User: A glutamate sits amid the helical site in question on MobC, a plasmid mobilization relaxosome protein from Bacillota. How does this nanobody meet it?

Target: MKLDLKDVKEMITLLRRCSNNLNQYAKRANAINSVYITDIEDLQNRLDEIWNVSKEILQRLSTIQ

Starting nanobody: QLQLVESGGGLVQAGGSLRLSCTASGRAIAMGWFRQGPGKEREFVARISLSGRYIYYADSVKGRFTISRDNAKNTLYLQMNSLKSEDTAVYYCAAGNTIWLRSEEDVDSWGKGTRVTVSS

This is the structural model for those sequences.
């Protein structure tokens, strides 16, 4: 079985970049005491969940080799 | 950068309880606790989001520790119950302008730490 982990690693990299962008919006929302900070929190938590699943997939695939 | 001041550390018997506090100079998005045991790397303990809706614990403390925050006082708490000798460490308050305090990389501001010693 041949497994190309490059795409999974690229996905993890993209998720990190999305998280960094969303953190910039969180900083702005916090600075103005925005009511939307809870929506930003929800989005960041969703990204964290995807990140954790993606890392688990990579770990399991690396074990199969 | 926020100024973070921890308090509440001390000596406690195994099985006992201790409550740590951390007062911040301003509003942080995420706050959390890290700890560093003797001869060990600093490790994540718990984090809580600004709204309090998202709380996460390290597996080693889950069920024994409770994180909370009082945003009116800009204060973070860690209630530590059923303490074990393995919990002996310097406990650091951490804050970030992110809701992802997963590792030291996410921390914008650190406190100086408060020492917790659990005796048997």
């Amino acid at each position: 079985m041949k497994l190309d982990l490059k795409d999974v690693k690229e996905m993890i990299t993209l998720l990190r970049r999305c998280s960094n962008n969303l953190n910039q919006y969180a900083k702005r929302a916090n600075a103005i005491n925005s009511v939307y900070i809870t929506d930003i929190e929800d989005l960041q938590n969703r990204l964290d969940e995807i990140w954790n699943v993606s890392k688990e997939i990579l770990q399991r695939l690396s074990t199969i080799q | 950068q926020l100024q973070l001041v921890e308090s509440g550390g001390g000596l406690v018997q195994a099985g006992g309880s201790l409550r740590l506090s951390c007062t911040a100079s301003g509003r942080a998005i995420a706050m959390g606790w890290f700890r560093q045991g003797p001869g060990k790397e600093r490790e994540f303990v718990a984090r809580i989001s600004l709204s309090g809706r998202y709380i996460y614990y390290a597996d080693s403390v889950k069920g024994r520790f409770t994180i909370s925050r009082d945003n009116a006082k800009n204060t973070l708490y860690l209630q530590m119950n059923s303490l074990k000798s393995e919990d002996t460490a310097v406990y650091y308050c951490a804050a970030g302008n992110t809701i992802w305090l997963r590792s030291e990389e996410d921390v914008d501001s650190w406190g100086k730490g408060t020492r917790v010693t659990v005796s048997s």

Reply: All the structures and binding outcomes here are computed, and none is measured. Numbering runs sequentially along each chain, with no antibody scheme.

That glutamate, target Glu41, hydrogen-bonds with binder Leu50 and Ser51 and lies against binder Tyr54 and Ile99. Nearby, target Asp42 pairs with binder Arg53, and target Asp48 with binder Arg47 and Arg102. Binder Arg27 reaches target Asn30 and Asn33. This design is the reference until a variant beats it and takes over, and every trial edits the current reference.

User: What do Ile29Leu and Tyr56Arg do?

Reply: They are predicted to be tolerated, with no real gain, so the reference stays. Binder residue 29 moves from target Ala26 and Asn30 to Lys27. Residue 56 gives up its hydrogen bond to target Asn45 and only grazes Asn52, suggesting that this bond is dispensable here.

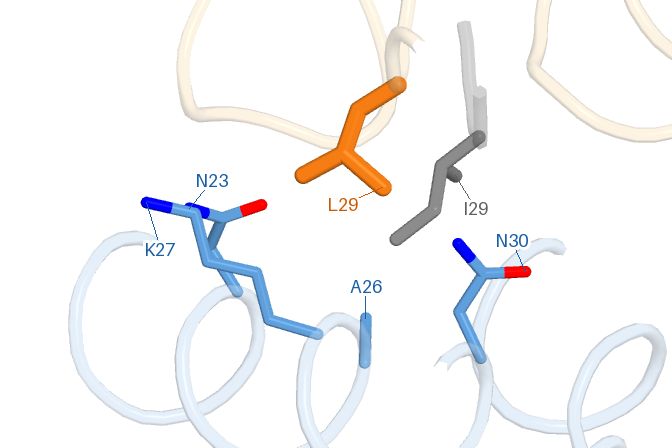
Ile29Leu is shown near target Ala26, Lys27 and Asn30, with the old side chain gray, the new one orange and target residues blue. Each close-up shows one of several predicted models, with close polar atoms joined by dashes; the discussion ignores those that don't recur across predictions.

User: What about Arg27Ile, Ser51Asp and Glu105Asn?

Reply: Predicted binding is greatly reduced, and the variant cannot be placed reliably. Isoleucine cannot reproduce the side-chain hydrogen bonding of binder Arg27 to target Asn30, and Asp51 would put a negative charge beside target Glu41. Either could account for the loss.

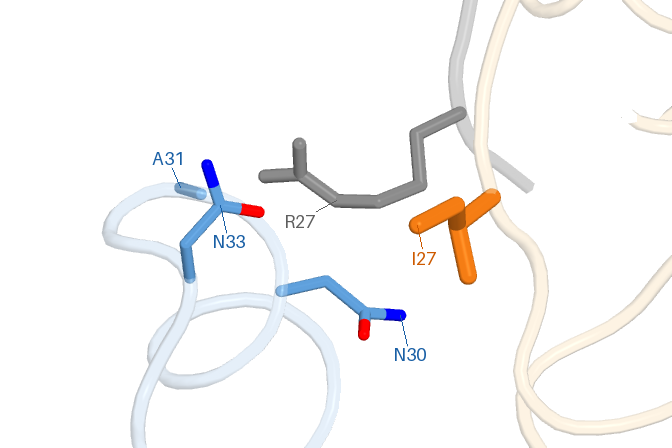
Arg27Ile is shown with target Asn30, Ala31 and Asn33.

User: And Leu50Ile with Glu105Asp?

Reply: Predicted binding is essentially unchanged, and neither edit is kept. Binder residue 50 leans on target Glu41 instead of Ile37 and retains its backbone hydrogen bond to that glutamate. Residue 105 loses only a glancing contact with target Arg16.

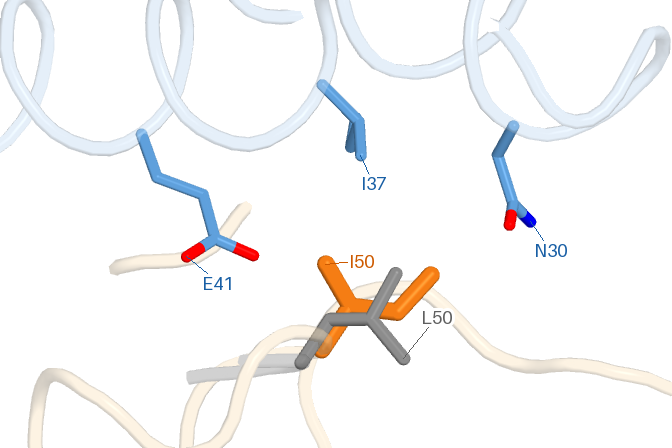
Leu50Ile appears beside target Asn30, Ile37 and Glu41.

User: How do Leu50Asp and Arg102Gln fare?

Reply: The pair comes out behind in the prediction, with no dependable placement. Binder Asp50 would bring an acid close to target Glu41, while Gln102 lacks the charge for the salt bridge to target Asp48. Both plausibly make a poorer match for this acidic helix.

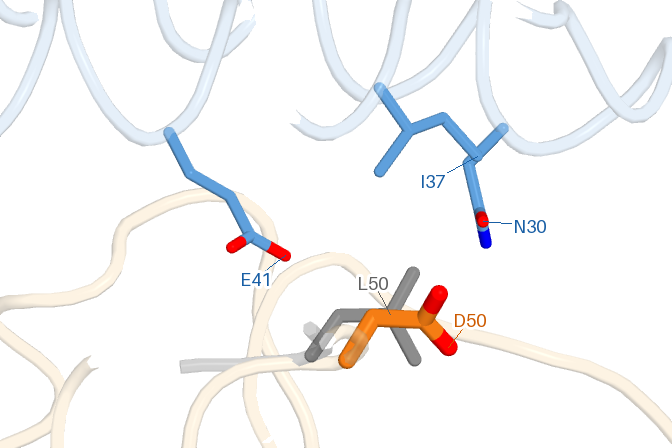
Leu50Asp is drawn with target Asn30, Ile37 and Glu41.

User: What happens with Thr98Gly and Trp100Arg?

Reply: They are predicted to boost binding, and the variant becomes the reference. Binder Trp100 lies against target Ser19, Gln44, Leu47 and Asp48, whereas Arg100 rests on target Asp48 and Trp51. Glycine at 98 only brushes target Asn23, where threonine packs. Binder Arg53 also gains a salt bridge to target Glu41 and a hydrogen bond to the Thr38 backbone. Positive charge near the acids may help, as may a less crowded loop, but the trial cannot separate them.

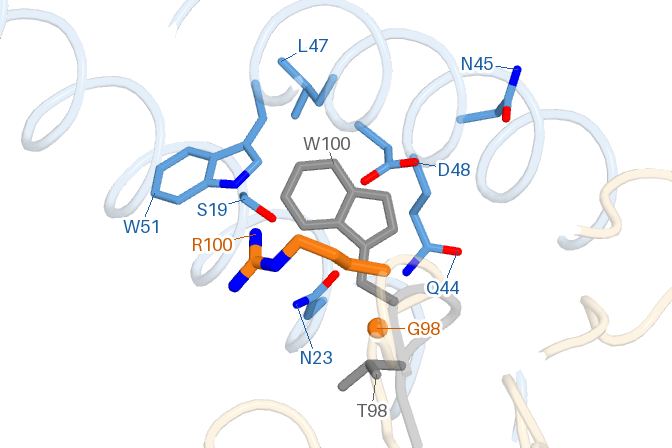
Trp100Arg and Thr98Gly are shown with target Asn23, Gln44, Asp48 and Trp51.

User: What of Leu50Ala with Ser51Arg?

Reply: The predicted effect is strongly negative, and no trustworthy pose emerges. In the reference, both binder positions hydrogen-bond to target Glu41 through the backbone, and Ser51 adds its hydroxyl. Arginine has a complementary charge but is perhaps too long for so close an approach.

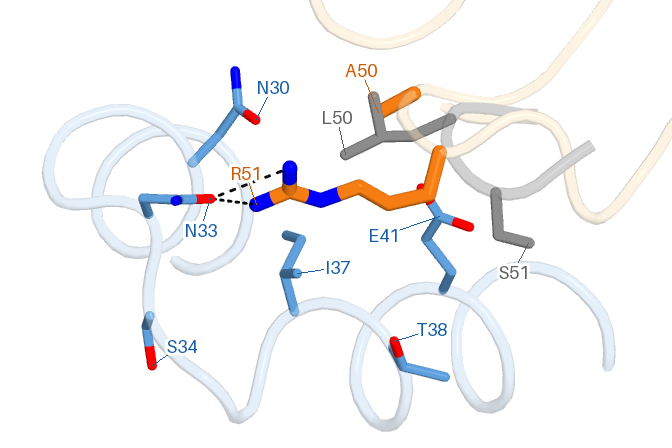
Ser51Arg and Leu50Ala appear near target Ile37, Thr38 and Glu41.

User: And Arg27Lys with Tyr54Phe?

Reply: These are predicted to be very damaging, leaving the binder's position uncertain. Lysine lacks the branched, hydrogen-bonding head that binder Arg27 offers target Asn30 and Asn33. Phenylalanine keeps the ring of binder Tyr54 but has no hydroxyl for target Asp42. One or both polar groups probably matter.

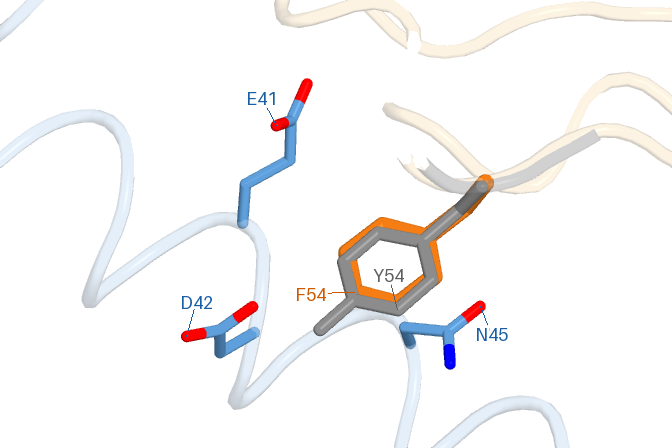
Tyr54Phe is shown against target Glu41, Asp42 and Asn45.

User: What follows from Ile99Thr and Arg102Ser?

Reply: Predicted binding is improved, and both edits join the reference. The binder shifts its seat. Its Ile99 touches target Gln44 and Asn45, but Thr99 nestles among target Ala26, Ile40, Glu41 and Gln44, hydrogen-bonding to Gln44 and, through the backbone, to Asn23. A small polar side chain seems to suit this partly polar hollow. Binder residue 102 loses its hydrogen bond to target Asn52.

Elsewhere, binder Ile29 reaches target Ile37, binder Tyr56 bonds to target Asn45, and binder Asn97 replaces Arg27 in bonding to target Asn30. Binder Arg100 now lies by target Ser19, Asn20 and Asn23.

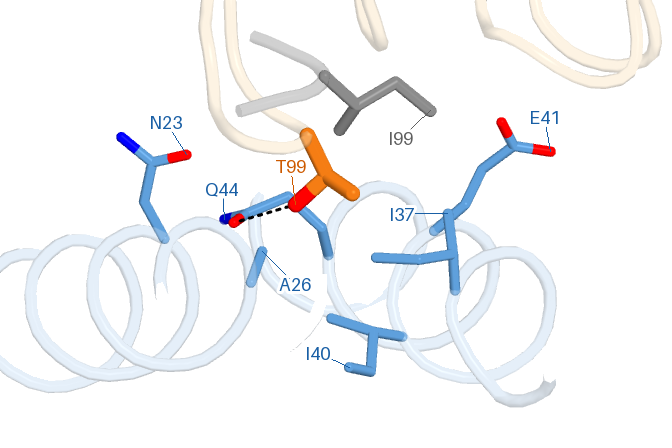
Ile99Thr is shown among target Asn23, Ala26, Ile40 and Gln44, with the old binder laid onto the new pose.

User: How about Thr99Phe and Arg100Gln?

Reply: They are predicted to diminish binding. Binder Phe99 sits outside the hollow, against target Asn45, probably because it is too large. Gln100 still hydrogen-bonds to target Ser19 and Asn23 but loses Asn20. Binder Arg27 regains its earlier bonds to target Asn30, while the salt bridge from binder Asp108 to target Lys27 disappears.

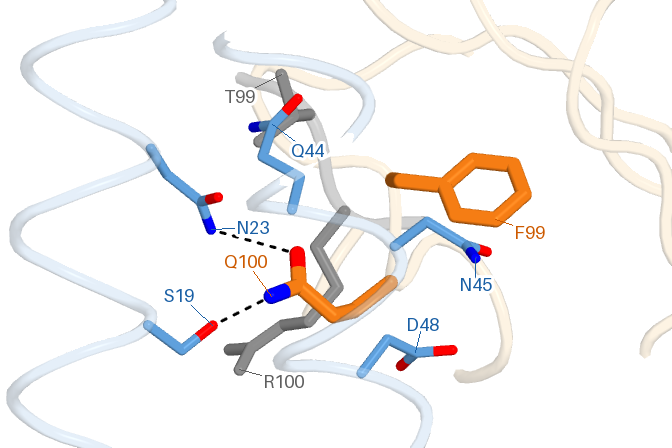
Arg100Gln and Thr99Phe appear with target Ser19, Asn23, Asn45 and Asp48, with the old binder overlaid on the new pose.

User: What do Tyr56Phe and Arg100Ser give?

Reply: The predicted effect is negative. Binder Phe56 cannot hydrogen-bond to target Asn45, and Ser100 trades arginine's network with target Ser19, Asn20 and Asn23 for a faint touch on Asp48. Binder Thr99 also leaves target Ala26, and binder Ile29 leaves target Ile37, so the long arginine may help hold the shifted pose.

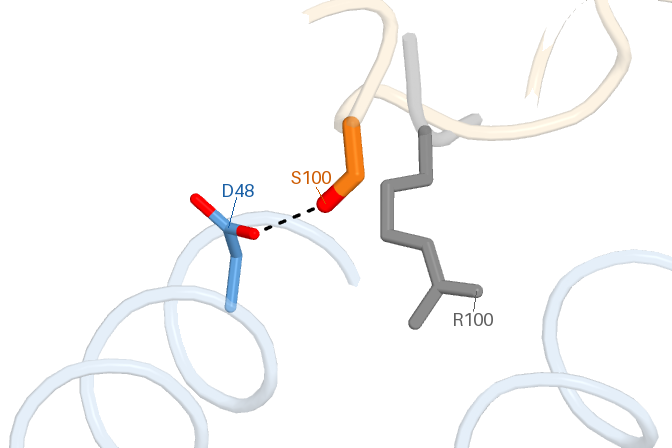
Arg100Ser is drawn with target Asp48, with the old binder superimposed on the new pose.

User: And Arg27Tyr, Thr99Met and Arg100Trp?

Reply: This variant comes out far behind in the prediction and has no reliable pose. The edits replace the binder's hydrogen-bonding partners for target Asn33, Gln44, Ser19 and Asn20 with bulky, less polar groups. Tryptophan is the starting residue at 100, but it may not suit the present arrangement.

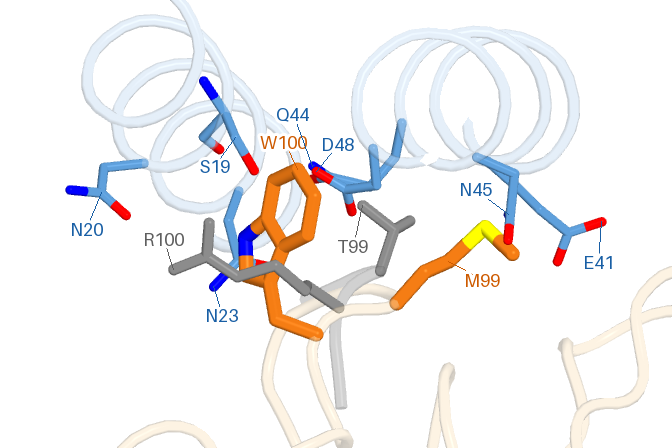
Arg100Trp and Thr99Met are shown near target Ser19, Asn20, Asn23 and Gln44, with the variant laid onto the earlier design's pose.

User: What about Ile29Val, Ser51Thr and Tyr56Asn?

Reply: Together they are predicted to be advantageous, and all are carried into the reference. Binder Thr51 keeps serine's hydrogen bonds to target Glu41 and adds packing against Thr38 and Glu41. Val29 preserves the contacts with target Asn30 and Ile37. Binder Asn56 lets go of target Asn45, which binder Arg47 picks up, and binder Thr99 gains target Ile37. The extra methyl at 51 is an appealing explanation, though it is not isolated.

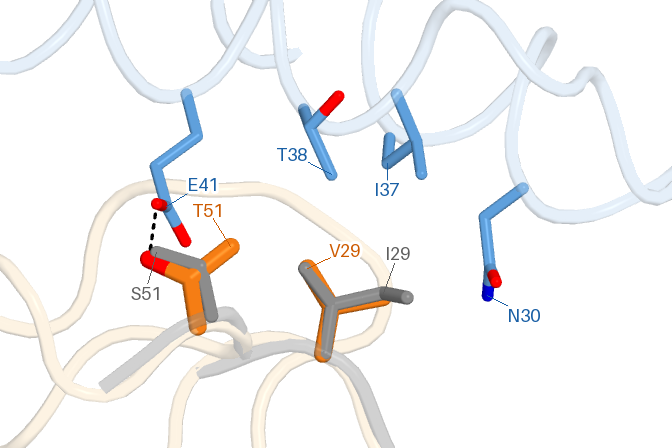
Ser51Thr and Ile29Val appear with target Asn30, Ile37, Thr38 and Glu41.

User: How do Arg47Leu, Arg53Ile and Asp108Gly turn out?

Reply: They are predicted to diminish binding sharply, and the complex cannot be modelled with confidence. They remove the side chains that hydrogen-bond to target Asn45 and form salt bridges with target Asp42 and Lys27. These polar links probably matter as a group, but their separate shares are unknown.

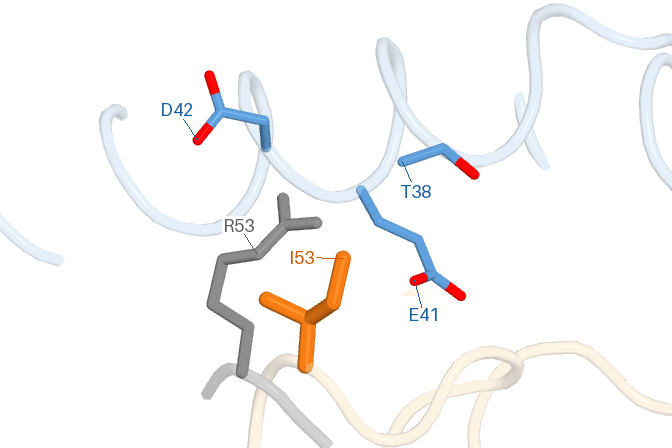
Arg53Ile is shown beside target Thr38, Glu41 and Asp42.

User: What is the result of Thr51Ser with Gly98Ile?

Reply: Predicted binding is much reduced. Binder Ser51 keeps the hydrogen bonds to target Glu41 but loses threonine's packing. Gly98 skims target Asn23, Ala26 and Lys27, whereas Ile98 finds no lasting partner. The pose moves, parting binder Val29 from target Ile37 and binder Arg47 from target Asn45. Since serine serves at 51 in earlier references, bulk at 98 is the likelier cause.

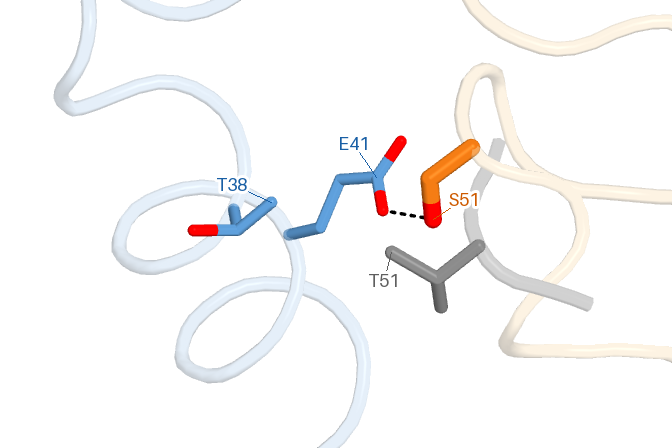
Thr51Ser is drawn with target Thr38 and Glu41.

User: And Arg47Asn with Leu50Arg?

Reply: The pair comes out level in the prediction, so the reference stands. Binder residue 47 loses its bond to target Asn45. Residue 50 exchanges its contacts with target Ile37 and Glu41 for a hydrogen bond to Asn30. That bond may compensate, or the lost contacts may count for little.

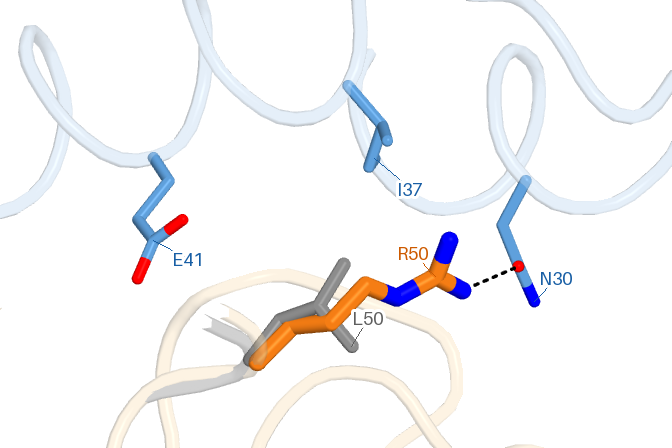
Leu50Arg appears near target Asn30, Ile37 and Glu41.

User: What happens with Thr51Tyr, Thr99Tyr and Arg100Tyr?

Reply: The set is predicted to be severely damaging, with no credible placement. Both binder threonines fit closely against the target around Glu41, where aromatic rings probably lack room. Tyrosine at 100 is also unlikely to reproduce arginine's bonds to target Ser19 and Asn20.

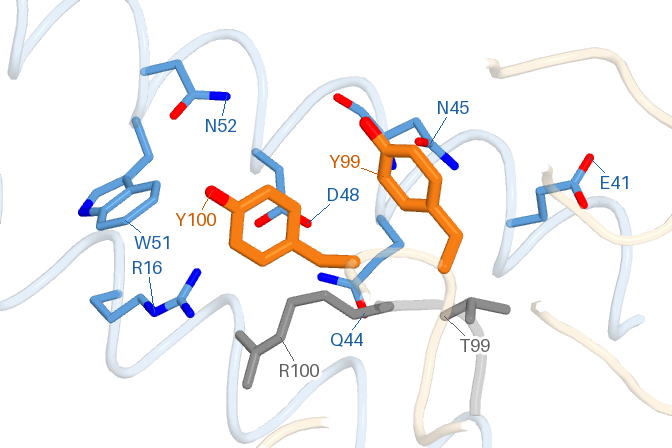
Arg100Tyr and Thr99Tyr are shown with target Arg16, Glu41, Gln44 and Asp48, with the variant overlaid on the earlier design's pose.

User: What of Thr51Ser, Thr99Leu and Arg100Trp?

Reply: The predicted effect is heavily negative, and the pose is unresolved. Binder Leu99 has no hydroxyl for target Gln44, Ser51 has no methyl to lay against target Thr38, and Trp100 puts a large ring where arginine meets polar side chains. Added hydrophobic bulk appears a poor substitute for those contacts.

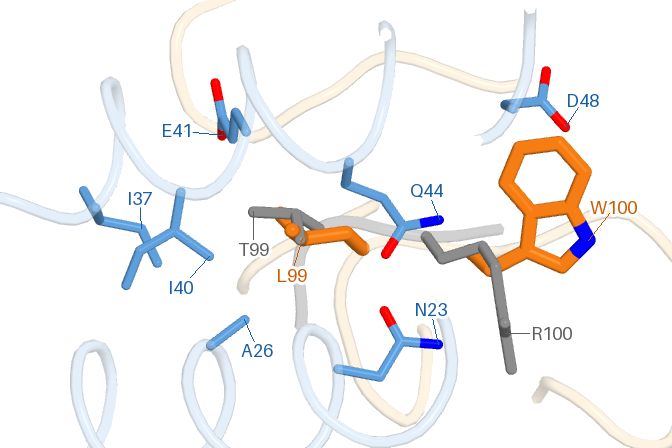
Thr99Leu and Arg100Trp appear among target Asn23, Ala26, Ile40 and Gln44.

User: How about Asn56Tyr and Gly98Thr?

Reply: They come out far behind in the prediction, although both restore starting residues. Neither residue at binder position 56 holds a steady contact, and Thr98 only grazes target Asn23 and Gln44, so local contacts do not explain the drop. The binder shifts, however, separating its Val29, Arg47 and Thr51 from target Ile37, Asn45 and Thr38, respectively. The resemblance to the Gly98Ile variant suggests that the reference pose depends on glycine's small size or backbone freedom.

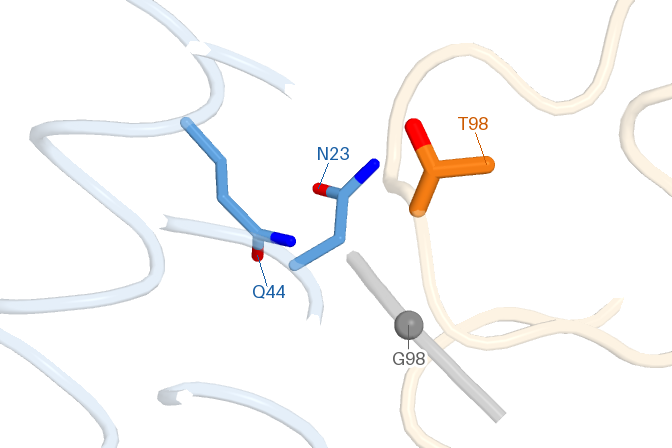
Gly98Thr is shown with target Asn23 and Gln44, with the old binder laid onto the new pose.

User: And Arg53Asn, Tyr54Thr and Gly98Glu?

Reply: Predicted binding is reduced by a wide margin, and no placement is convincing. The binder gives up the Arg53 charge that pairs with target Asp42 and the Tyr54 ring that covers target Glu41, Asp42 and Asn45. It also acquires a side chain at 98. Any of these could contribute.

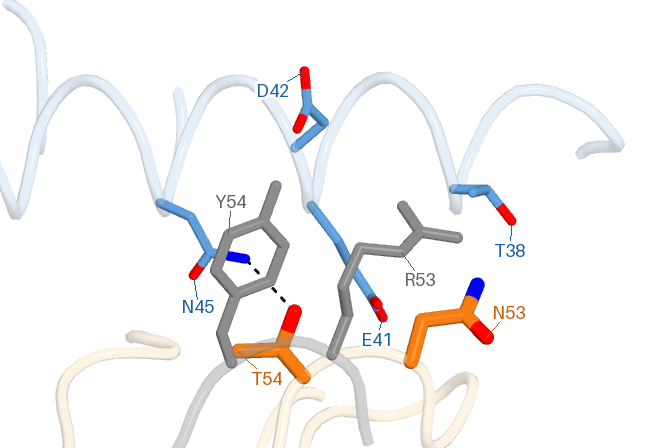
Tyr54Thr and Arg53Asn are drawn with target Thr38, Glu41, Asp42 and Asn45.

User: Which design is best overall?

Reply: The current reference, which carries Ile29Val, Ser51Thr, Tyr56Asn, Thr98Gly, Ile99Thr, Trp100Arg and Arg102Ser. It comes out far ahead of the start in the prediction, with a confidently modelled interface.

Its sequence: QLQLVESGGGLVQAGGSLRLSCTASGRAVAMGWFRQGPGKEREFVARISLTGRYINYADSVKGRFTISRDNAKNTLYLQMNSLKSEDTAVYYCAAGNGTRLSSEEDVDSWGKGTRVTVSS

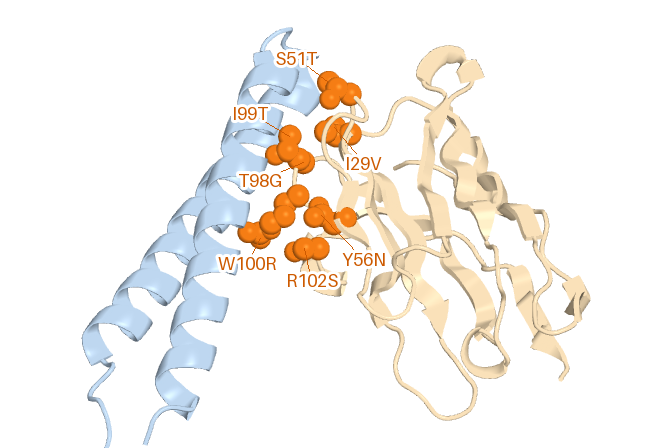
The whole final complex is shown with the target pale blue, the binder pale orange and the side chains that differ from the start as orange spheres.

User: What does this target want from a binder?

Reply: The predictions favor a close, largely polar fit, though the edits come in groups and each position's role is an inference. Around target Glu41 and Asp42, they favor small hydroxyl-bearing residues at binder positions 49 and 51, with threonine at 51 adding packing, alongside a positive Arg53 and the ring and hydroxyl of Tyr54.

In the binder's long loop, they favor glycine at 98, threonine at 99 for the hollow between target Ala26, Ile40 and Gln44, and arginine at 100 for target Ser19, Asn20 and Asn23, despite the like charge of target Arg16 nearby. Around this core, binder Arg27 hydrogen-bonds to target Asn30, binder Val29 covers target Ile37, and binder Glu105 and Asp108 pair with target Arg16 and Lys27.

Binder positions 29, 47, 50, 56 and 105 accept some variation. The predictions disfavor variants that put acids at 50 or 51, add bulk at 51, 98 or 99, or replace the polar groups at 27, 53, 54 and 100.